The target is a DUF982 domain-containing protein from Alphaproteobacteria.

Target sequence, possibly a single domain of the protein: MSQYRVLFAKQILGVPFTVGTVEITRARDPERAMRAAALRFARQHGVEDWRERADLAELDGVAAQAS

Starting minibinder, 94 residues: SKPKREDAKYALTLFIEFARSNALKVAGMDIERIDRLKRRVGAAPAVSDELMDEYESIVKAQAAAGAPQSKIDIMNTNLSKLRALVAKKRAAEQ

Modelled complex:
């Protein structure tokens, strides 16, 4: 299990600005971490889909043990 | 997707909301100061240096109060990007 940080950003004038972060303390792989982070981000913002509040979701450069 | 002249104000408003959410997790932070800045941004005709400087001061206060460095770095990076965007816009307007 690895730790992940996911950054959610909104693009304004073509520039991505970070509007939220989610830290997933334990996940098997990056794909599961992204899915869990998206669900938590959506819950934190009171929406059903993270895309209602952000344009991008990216793993921050935290090392993963996926391979 | 086509930016309007108020897009920098929208960006700064989002930054203030992010800073407010983080400040709620840090003891001793002045939330009303953050809310006043948000109102000033909403009332202003454009993003000024004074508004960006006050945001920066709030970020520094959070750092001094012990907010996580990862959050501080995000807020500073957002500000740096906004200052560059505002400077580019001002140069284009002559």
């Amino acid at each position: 299990m690895s730790q992940y940080r996911v950054l959610f950003a909104k693009q304004i004038l073509g520039v991505p600005f970070t509007v939220g972060t989610v830290e997933i303390t334990r996940a098997r792989d990056p794909e599961r971490a992204m899915r869990a982070a998206a669900l938590r981000f959506a819950r934190q913002h009171g929406v059903e889909d993270w895309r209602e509040r952000a344009d991008l979701a990216e793993l921050d450069g935290v090392a993963a043990q996926a391979s | 997707s086509k930016p309007k002249r108020e897009d920098a104000k929208y960006a700064l408003t989002l930054f203030i909301e992010f800073a407010r959410s983080n400040a709620l997790k840090v003891a001793g932070m002045d939330i009303e100061r953050i809310d006043r800045l948000k109102r000033r941004v909403g009332a202003a005709p454009a993003v000024s240096d004074e508004l960006m400087d006050e945001y920066e001061s709030i970020v520094k206060a959070q750092a001094a109060a012990g907010a996580p460095q990862s959050k501080i770095d995000i807020m500073n990076t957002n500000l740096s990007k906004l200052r560059a965007l505002v400077a580019k816009k001002r140069a284009a307007e002559q």

All structures and changes in binding described here are computed predictions, not measurements.

Q: The first round puts alanine in place of the binder's Asp7, which sits in helix 1 against the target's Leu13. What follows?

A: The edit is predicted to stabilize the complex, and this variant becomes the incumbent, the best design so far and the base for the next edit. Ala7 still touches Leu13. The likely benefit is that a negative charge no longer lies against a nonpolar side chain, and alanine also suits a helix better than aspartate does.

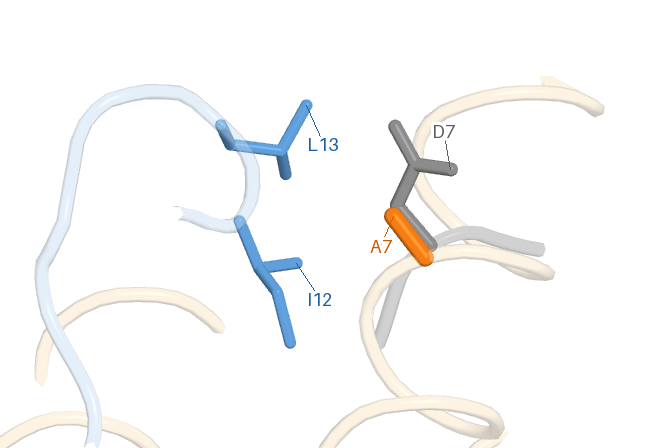
Alanine (orange) in place of the binder's Asp7 (gray), with the target's Ile12 and Leu13 in blue. Each close-up shows one of several predicted models, with close polar atoms joined by dashes; the discussion ignores those that don't recur across predictions.

Q: Leu14, also in the binder's helix 1, rests against the target's Lys10 and Val19. How does tryptophan fare in its place?

A: It is predicted to destabilize the complex severely, so the incumbent keeps Leu14. The variant cannot be placed reliably on the target, leaving its contacts unknown. The rigid double ring may simply need more room than this site offers.

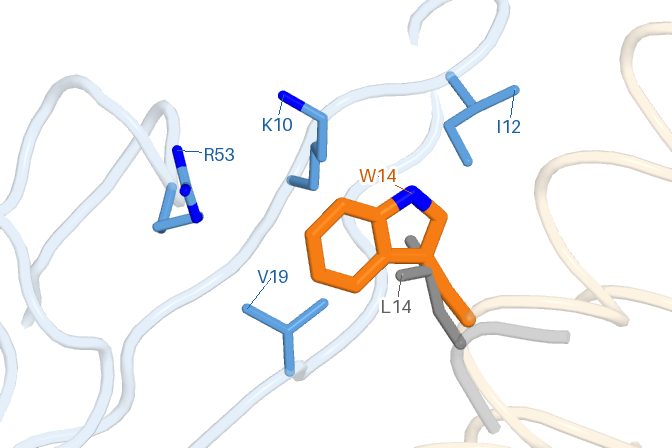
Tryptophan in place of the binder's Leu14, with the target's Lys10, Ile12, Val19 and Arg53.

Q: The binder's Phe15, in helix 1, meets Phe17 on a target strand. What does tryptophan in place of Phe15 do?

A: The prediction is a less stable complex, and the edit is dropped. Trp15 still meets Phe17. Elsewhere, the binder's Lys71 gains a hydrogen bond to the target's Thr21, while its Leu85 loses touch with the target's Val15. Both binder residues lie in helix 4, which suggests that the larger ring shifts how that helix sits.

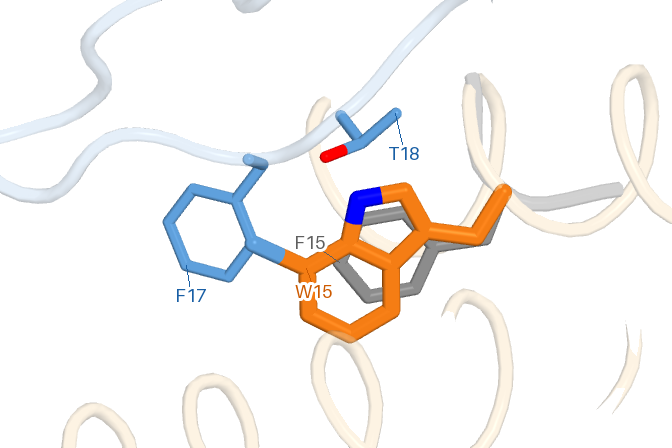
Tryptophan in place of the binder's Phe15, with the target's Phe17 and Thr18.

Q: What about valine in place of the binder's Ala7, whose methyl group touches the target's Leu13?

A: Valine is predicted to destabilize the complex, so alanine stays. Val7 reaches the target's Ile12 as well as Leu13, but the binder's Lys4 parts from Leu13 and its Ala11 from Ile12. A side chain that branches next to the backbone may hold its neighbours off the target, and it is also less at home in a helix.

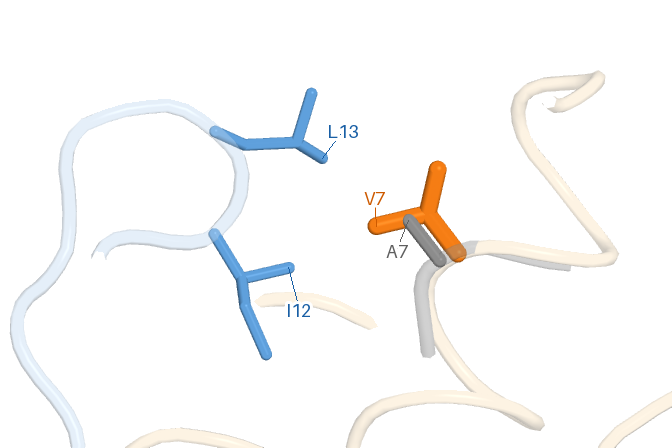
Valine in place of the binder's Ala7, with the target's Ile12 and Leu13.

Q: Lys89, in the binder's helix 4, has no lasting contact with the target. What comes of valine in its place?

A: This round is predicted to stabilize the complex, and Val89 joins Ala7 in the incumbent. The valine only grazes the target's Leu13, while the binder's Tyr10 loses the target's Lys10 and its Leu85 loses the target's Val15. These contacts do not readily explain the gain, though an uncharged neighbour may suit Leu13.

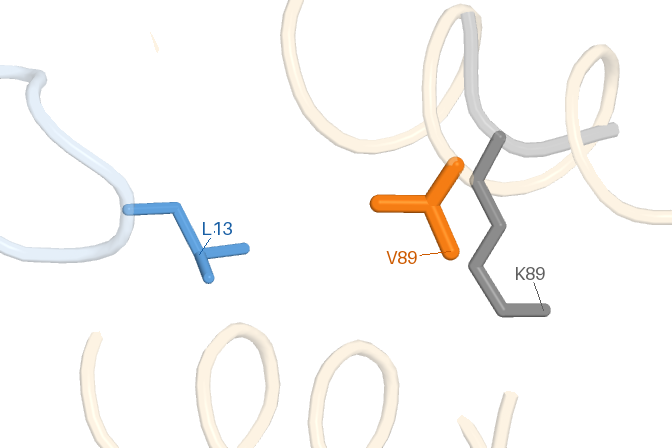
Valine in place of the binder's Lys89, with the target's Leu13.

Q: The binder's Ala7 lies against Leu13, in a loop of the target. How does leucine in place of Ala7 compare?

A: Predicted stability is about the same, and the incumbent keeps alanine. Leu7 touches Leu13 just as alanine does. Since this larger side chain is tolerated, valine's trouble probably comes from its shape rather than its size.

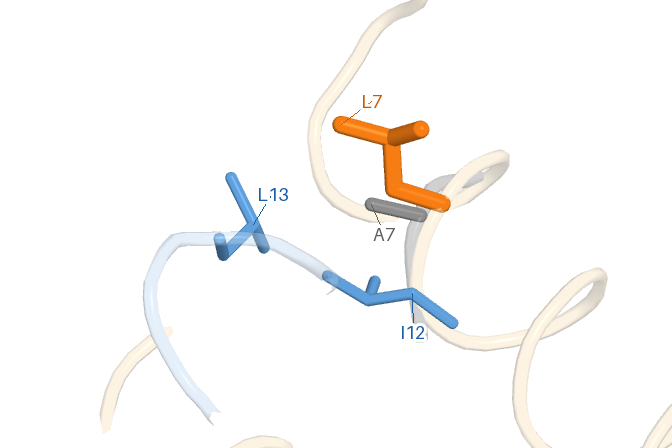
Leucine in place of the binder's Ala7, with the target's Ile12 and Leu13.

Q: Early in helix 1, the binder's Lys4 also leans on the target's Leu13. What happens with arginine in place of Lys4?

A: The edit is predicted to leave stability essentially unchanged and is not carried forward. Arg4 keeps the contact with Leu13. Both residues carry a positive charge on a long, flexible stem, and either stem can presumably lie against the leucine.

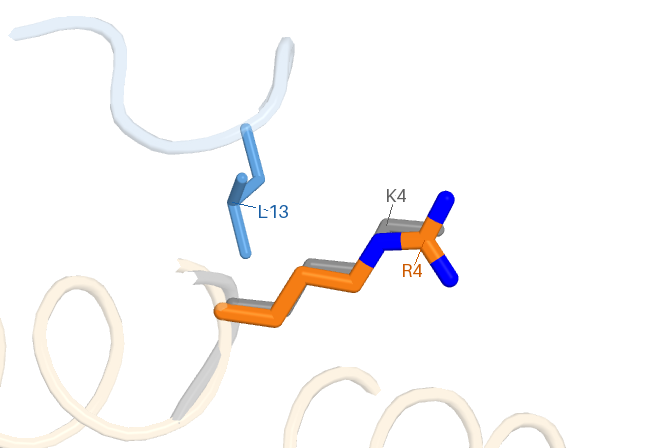
Arginine in place of the binder's Lys4, with the target's Leu13.

Q: The binder's Ala11, in helix 1, sits against the target's Ile12. What is the effect of lysine in its place?

A: A large destabilization of the complex is predicted, and Ala11 stays. No dependable arrangement of the two proteins emerges. A long, charged side chain is probably hard to fit where a methyl group meets a nonpolar surface.

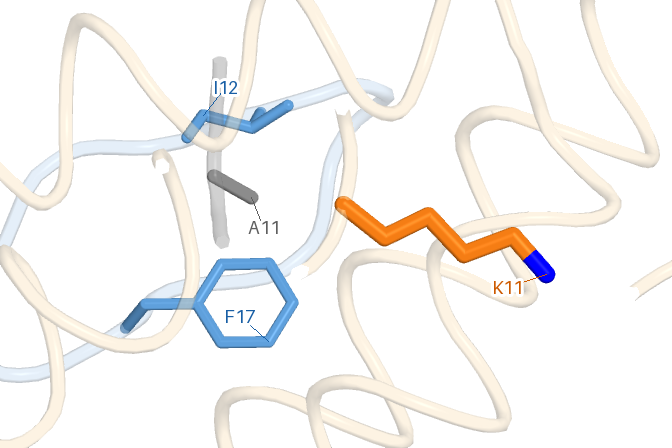
Lysine in place of the binder's Ala11, overlaid on the earlier design's pose, with the target's Ile12 and Phe17.

Q: And with leucine in place of the binder's Ala11, the same neighbour of the target's Ile12?

A: Leucine too is predicted to destabilize the complex greatly, so the incumbent stands. Leu11 touches the target's Ile12 and Phe17, but the binder's Ala7, Tyr10 and Asn78 lose the target's Leu13, Ile12 and Phe17, respectively. Even nonpolar bulk seems to wedge the surfaces apart here.

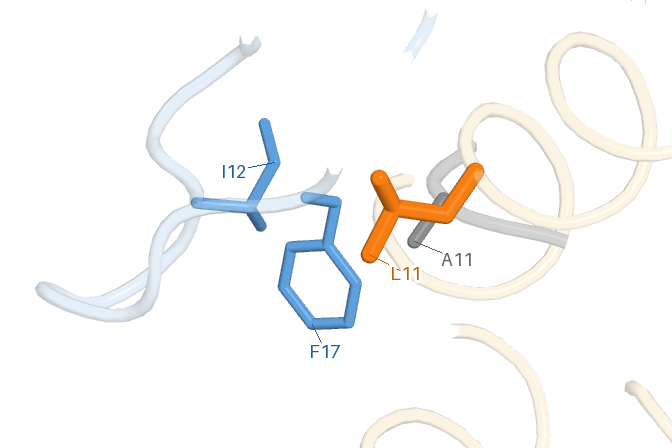
Leucine in place of the binder's Ala11, with the target's Ile12 and Phe17.

Q: Ala43, in the binder's helix 2, makes no regular contact with the target. What does glutamate in its place bring?

A: The complex is predicted to be about as stable as before, and the edit is set aside. Glu43 does not engage the target either, so its charge is probably too far away to matter.

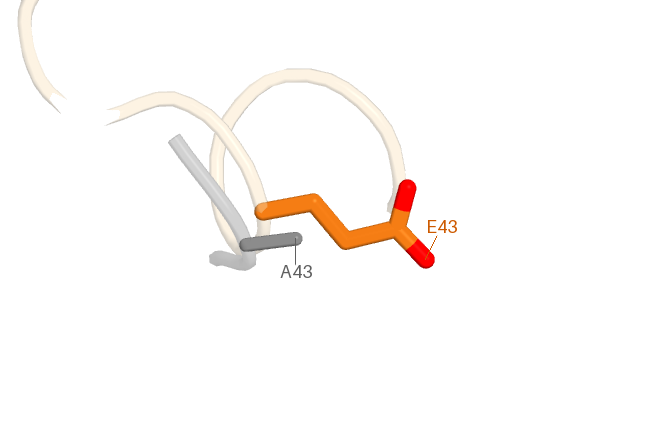
Glutamate in place of the binder's Ala43, with no target residue near enough to be drawn.

Q: The binder's Glu17 belongs to helix 1 and has no consistent partner on the target. How does alanine in place of Glu17 fare?

A: No real change in stability is predicted, so the incumbent retains glutamate. Ala17 likewise finds no partner, suggesting that this position contributes little although its helix lies at the interface.

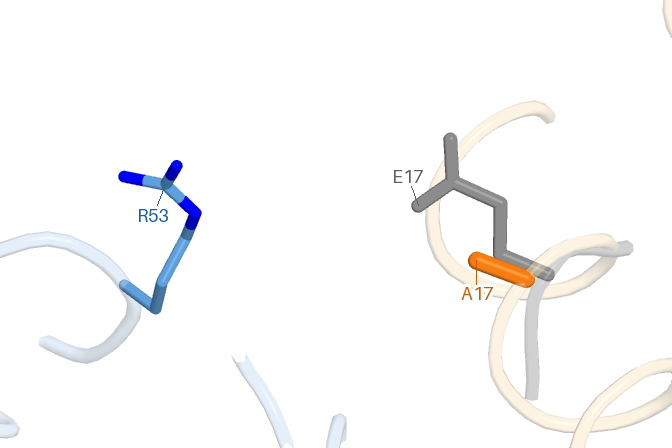
Alanine in place of the binder's Glu17, with the target's Arg53.

Q: This round puts glutamate in place of the binder's Ala11, which touches the target's Ile12. What is the result?

A: Glutamate is predicted to destabilize the complex sharply and is discarded. The binder's placement is too uncertain to assign contacts. With positive, nonpolar and negative replacements all faring badly, the simplest inference is that position 11 lacks room.

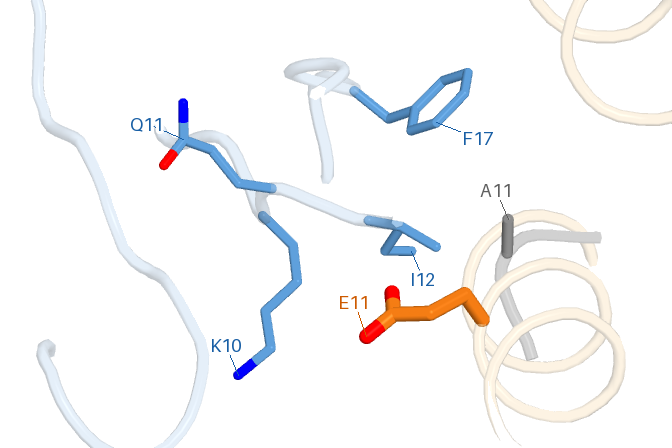
Glutamate in place of the binder's Ala11, overlaid on the earlier design's pose, with the target's Lys10, Gln11, Ile12 and Phe17.

Q: Phe18, in the binder's helix 1, lies over the target's Val19 and Gly20. What happens with histidine in its place?

A: The predicted stability holds roughly level, and Phe18 remains in the incumbent. His18 touches Val19 but not Gly20. Meanwhile the binder's Tyr10 regains the target's Lys10, and its Leu14 loses the target's Val19. A smaller, more polar ring appears acceptable, perhaps because these shifts offset one another.

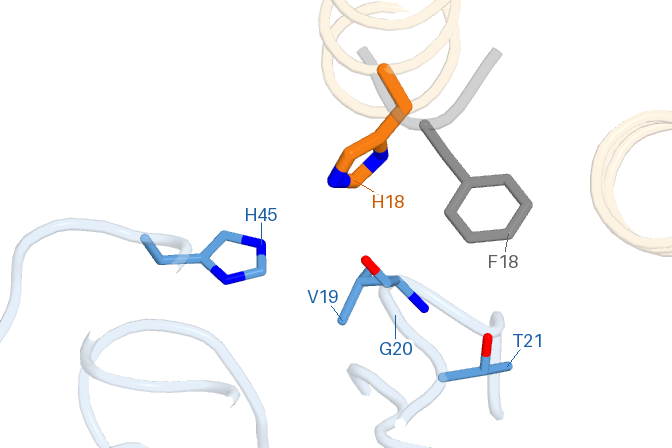
Histidine in place of the binder's Phe18, with the target's Val19, Gly20, Thr21 and His45.

Q: The binder's Asn78, in helix 4, touches the target's Phe17 and hydrogen-bonds to the backbone of its Thr18. What does phenylalanine in place of Asn78 do?

A: It is predicted to destabilize the complex heavily, so asparagine is kept. The variant yields no trustworthy bound structure. A phenyl ring cannot supply the amide's hydrogen bond to the target's strand, and its bulk may add to the cost.

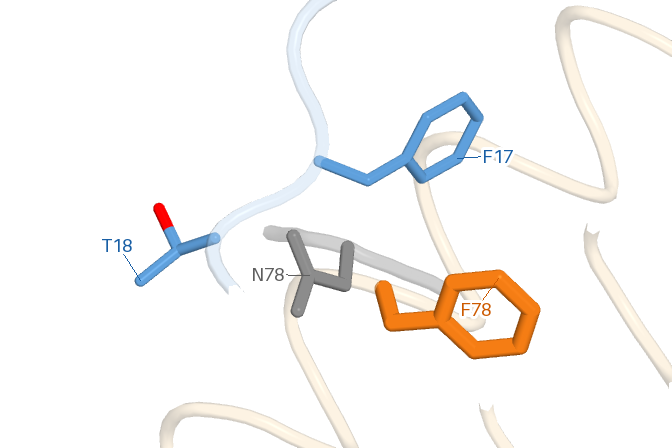
Phenylalanine in place of the binder's Asn78, with the target's Phe17 and Thr18.

Q: What comes of methionine in place of the binder's Phe15, the helix 1 ring that meets the target's Phe17?

A: Methionine is predicted to stabilize the complex strongly, and the incumbent now carries Met15 along with Ala7 and Val89. Met15 keeps the contact with Phe17, which the binder's Leu82 now reaches too. A slim, flexible side chain probably lets the binder close around that ring better than phenylalanine or the still bulkier tryptophan does.

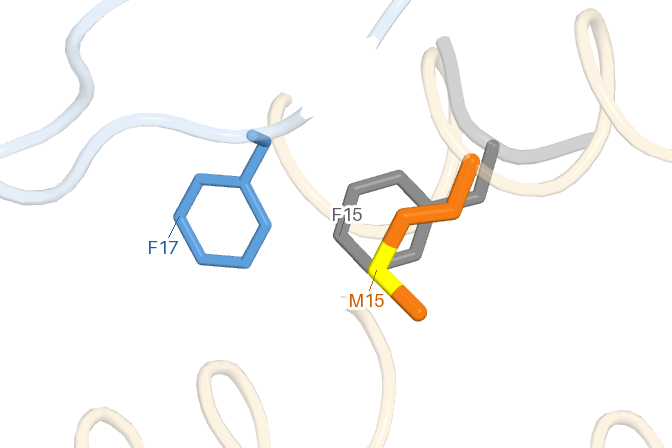
Methionine in place of the binder's Phe15, with the target's Phe17.

Q: With Met15 present, the binder's Asn78 still touches the target's Phe17 and bonds to the backbone of its Thr18. How does phenylalanine in place of Asn78 fare in this setting?

A: Again a large destabilization is predicted, and the incumbent is unchanged. This time the contacts can be read: Phe78 lies against Phe17 and Thr18 without the hydrogen bond, while the binder's Ile74 loses Thr18 and its Leu82 loses Phe17. The ring seems both to remove a polar anchor and to crowd out its neighbours.

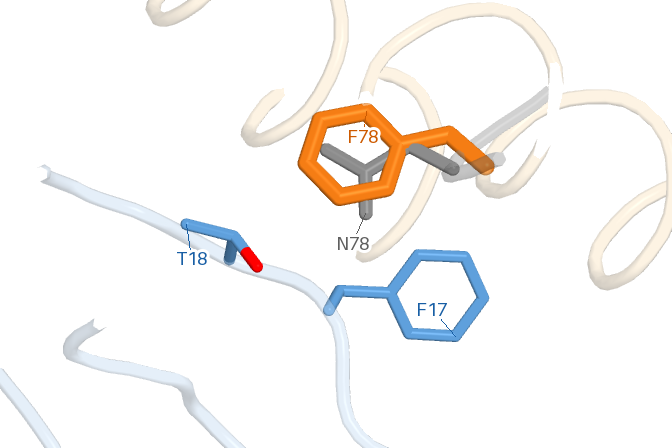
Phenylalanine in place of Asn78 in the binder carrying Met15, with the target's Phe17 and Thr18.

Q: Which design ranks highest overall?

A: It is the one with alanine in place of Asp7, methionine in place of Phe15 and valine in place of Lys89. Together these edits are predicted to stabilize the complex greatly relative to the start, and the interface is modelled with confidence.

Its sequence: SKPKREAAKYALTLMIEFARSNALKVAGMDIERIDRLKRRVGAAPAVSDELMDEYESIVKAQAAAGAPQSKIDIMNTNLSKLRALVAKVRAAEQ

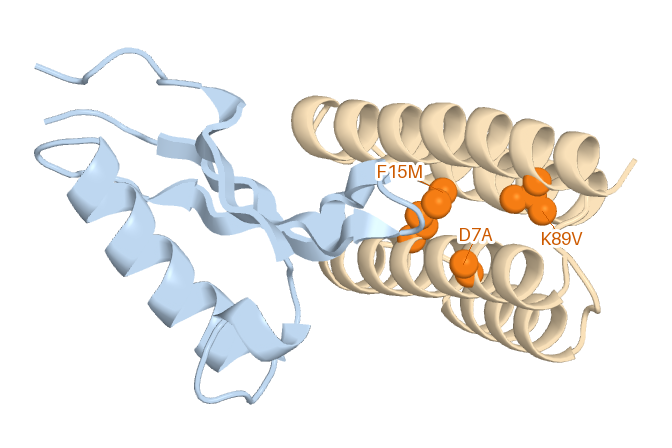
The whole final complex, with the target in pale blue, the binder in pale orange and the side chains that differ from the start as orange spheres.

Q: What does this target want from a binder?

A: The predictions favor helices 1 and 4 fitted closely against a largely nonpolar stretch of the target, from Lys10 to Thr21. Its centre is Phe17, surrounded by the binder's Ala11, Met15, Asn78, Lys81, Leu82 and Leu85. The binder's Asn78 and Lys81 add hydrogen bonds to the target's backbone at Thr18 and Pro16, respectively. To one side, the binder's Lys4, Ala7 and Leu85 meet the target's Leu13, and its Tyr10 and Ala11 meet Ile12. To the other, its Leu14 and Phe18 cover the target's Val19, and its Ile74 rests on Thr18.

On the binder, the predictions favor a very small side chain at 11, flexible methionine at 15, hydrogen-bonding asparagine at 78, alanine or leucine at 7, and valine over lysine at 89. They tolerate arginine at 4, alanine at 17, histidine at 18 and glutamate at 43. They weigh against aspartate or valine at 7, tryptophan at 14 or 15, added bulk at 11 and phenylalanine at 78. On this surface, a larger side chain that touches more of the target can cost its neighbours their own contacts.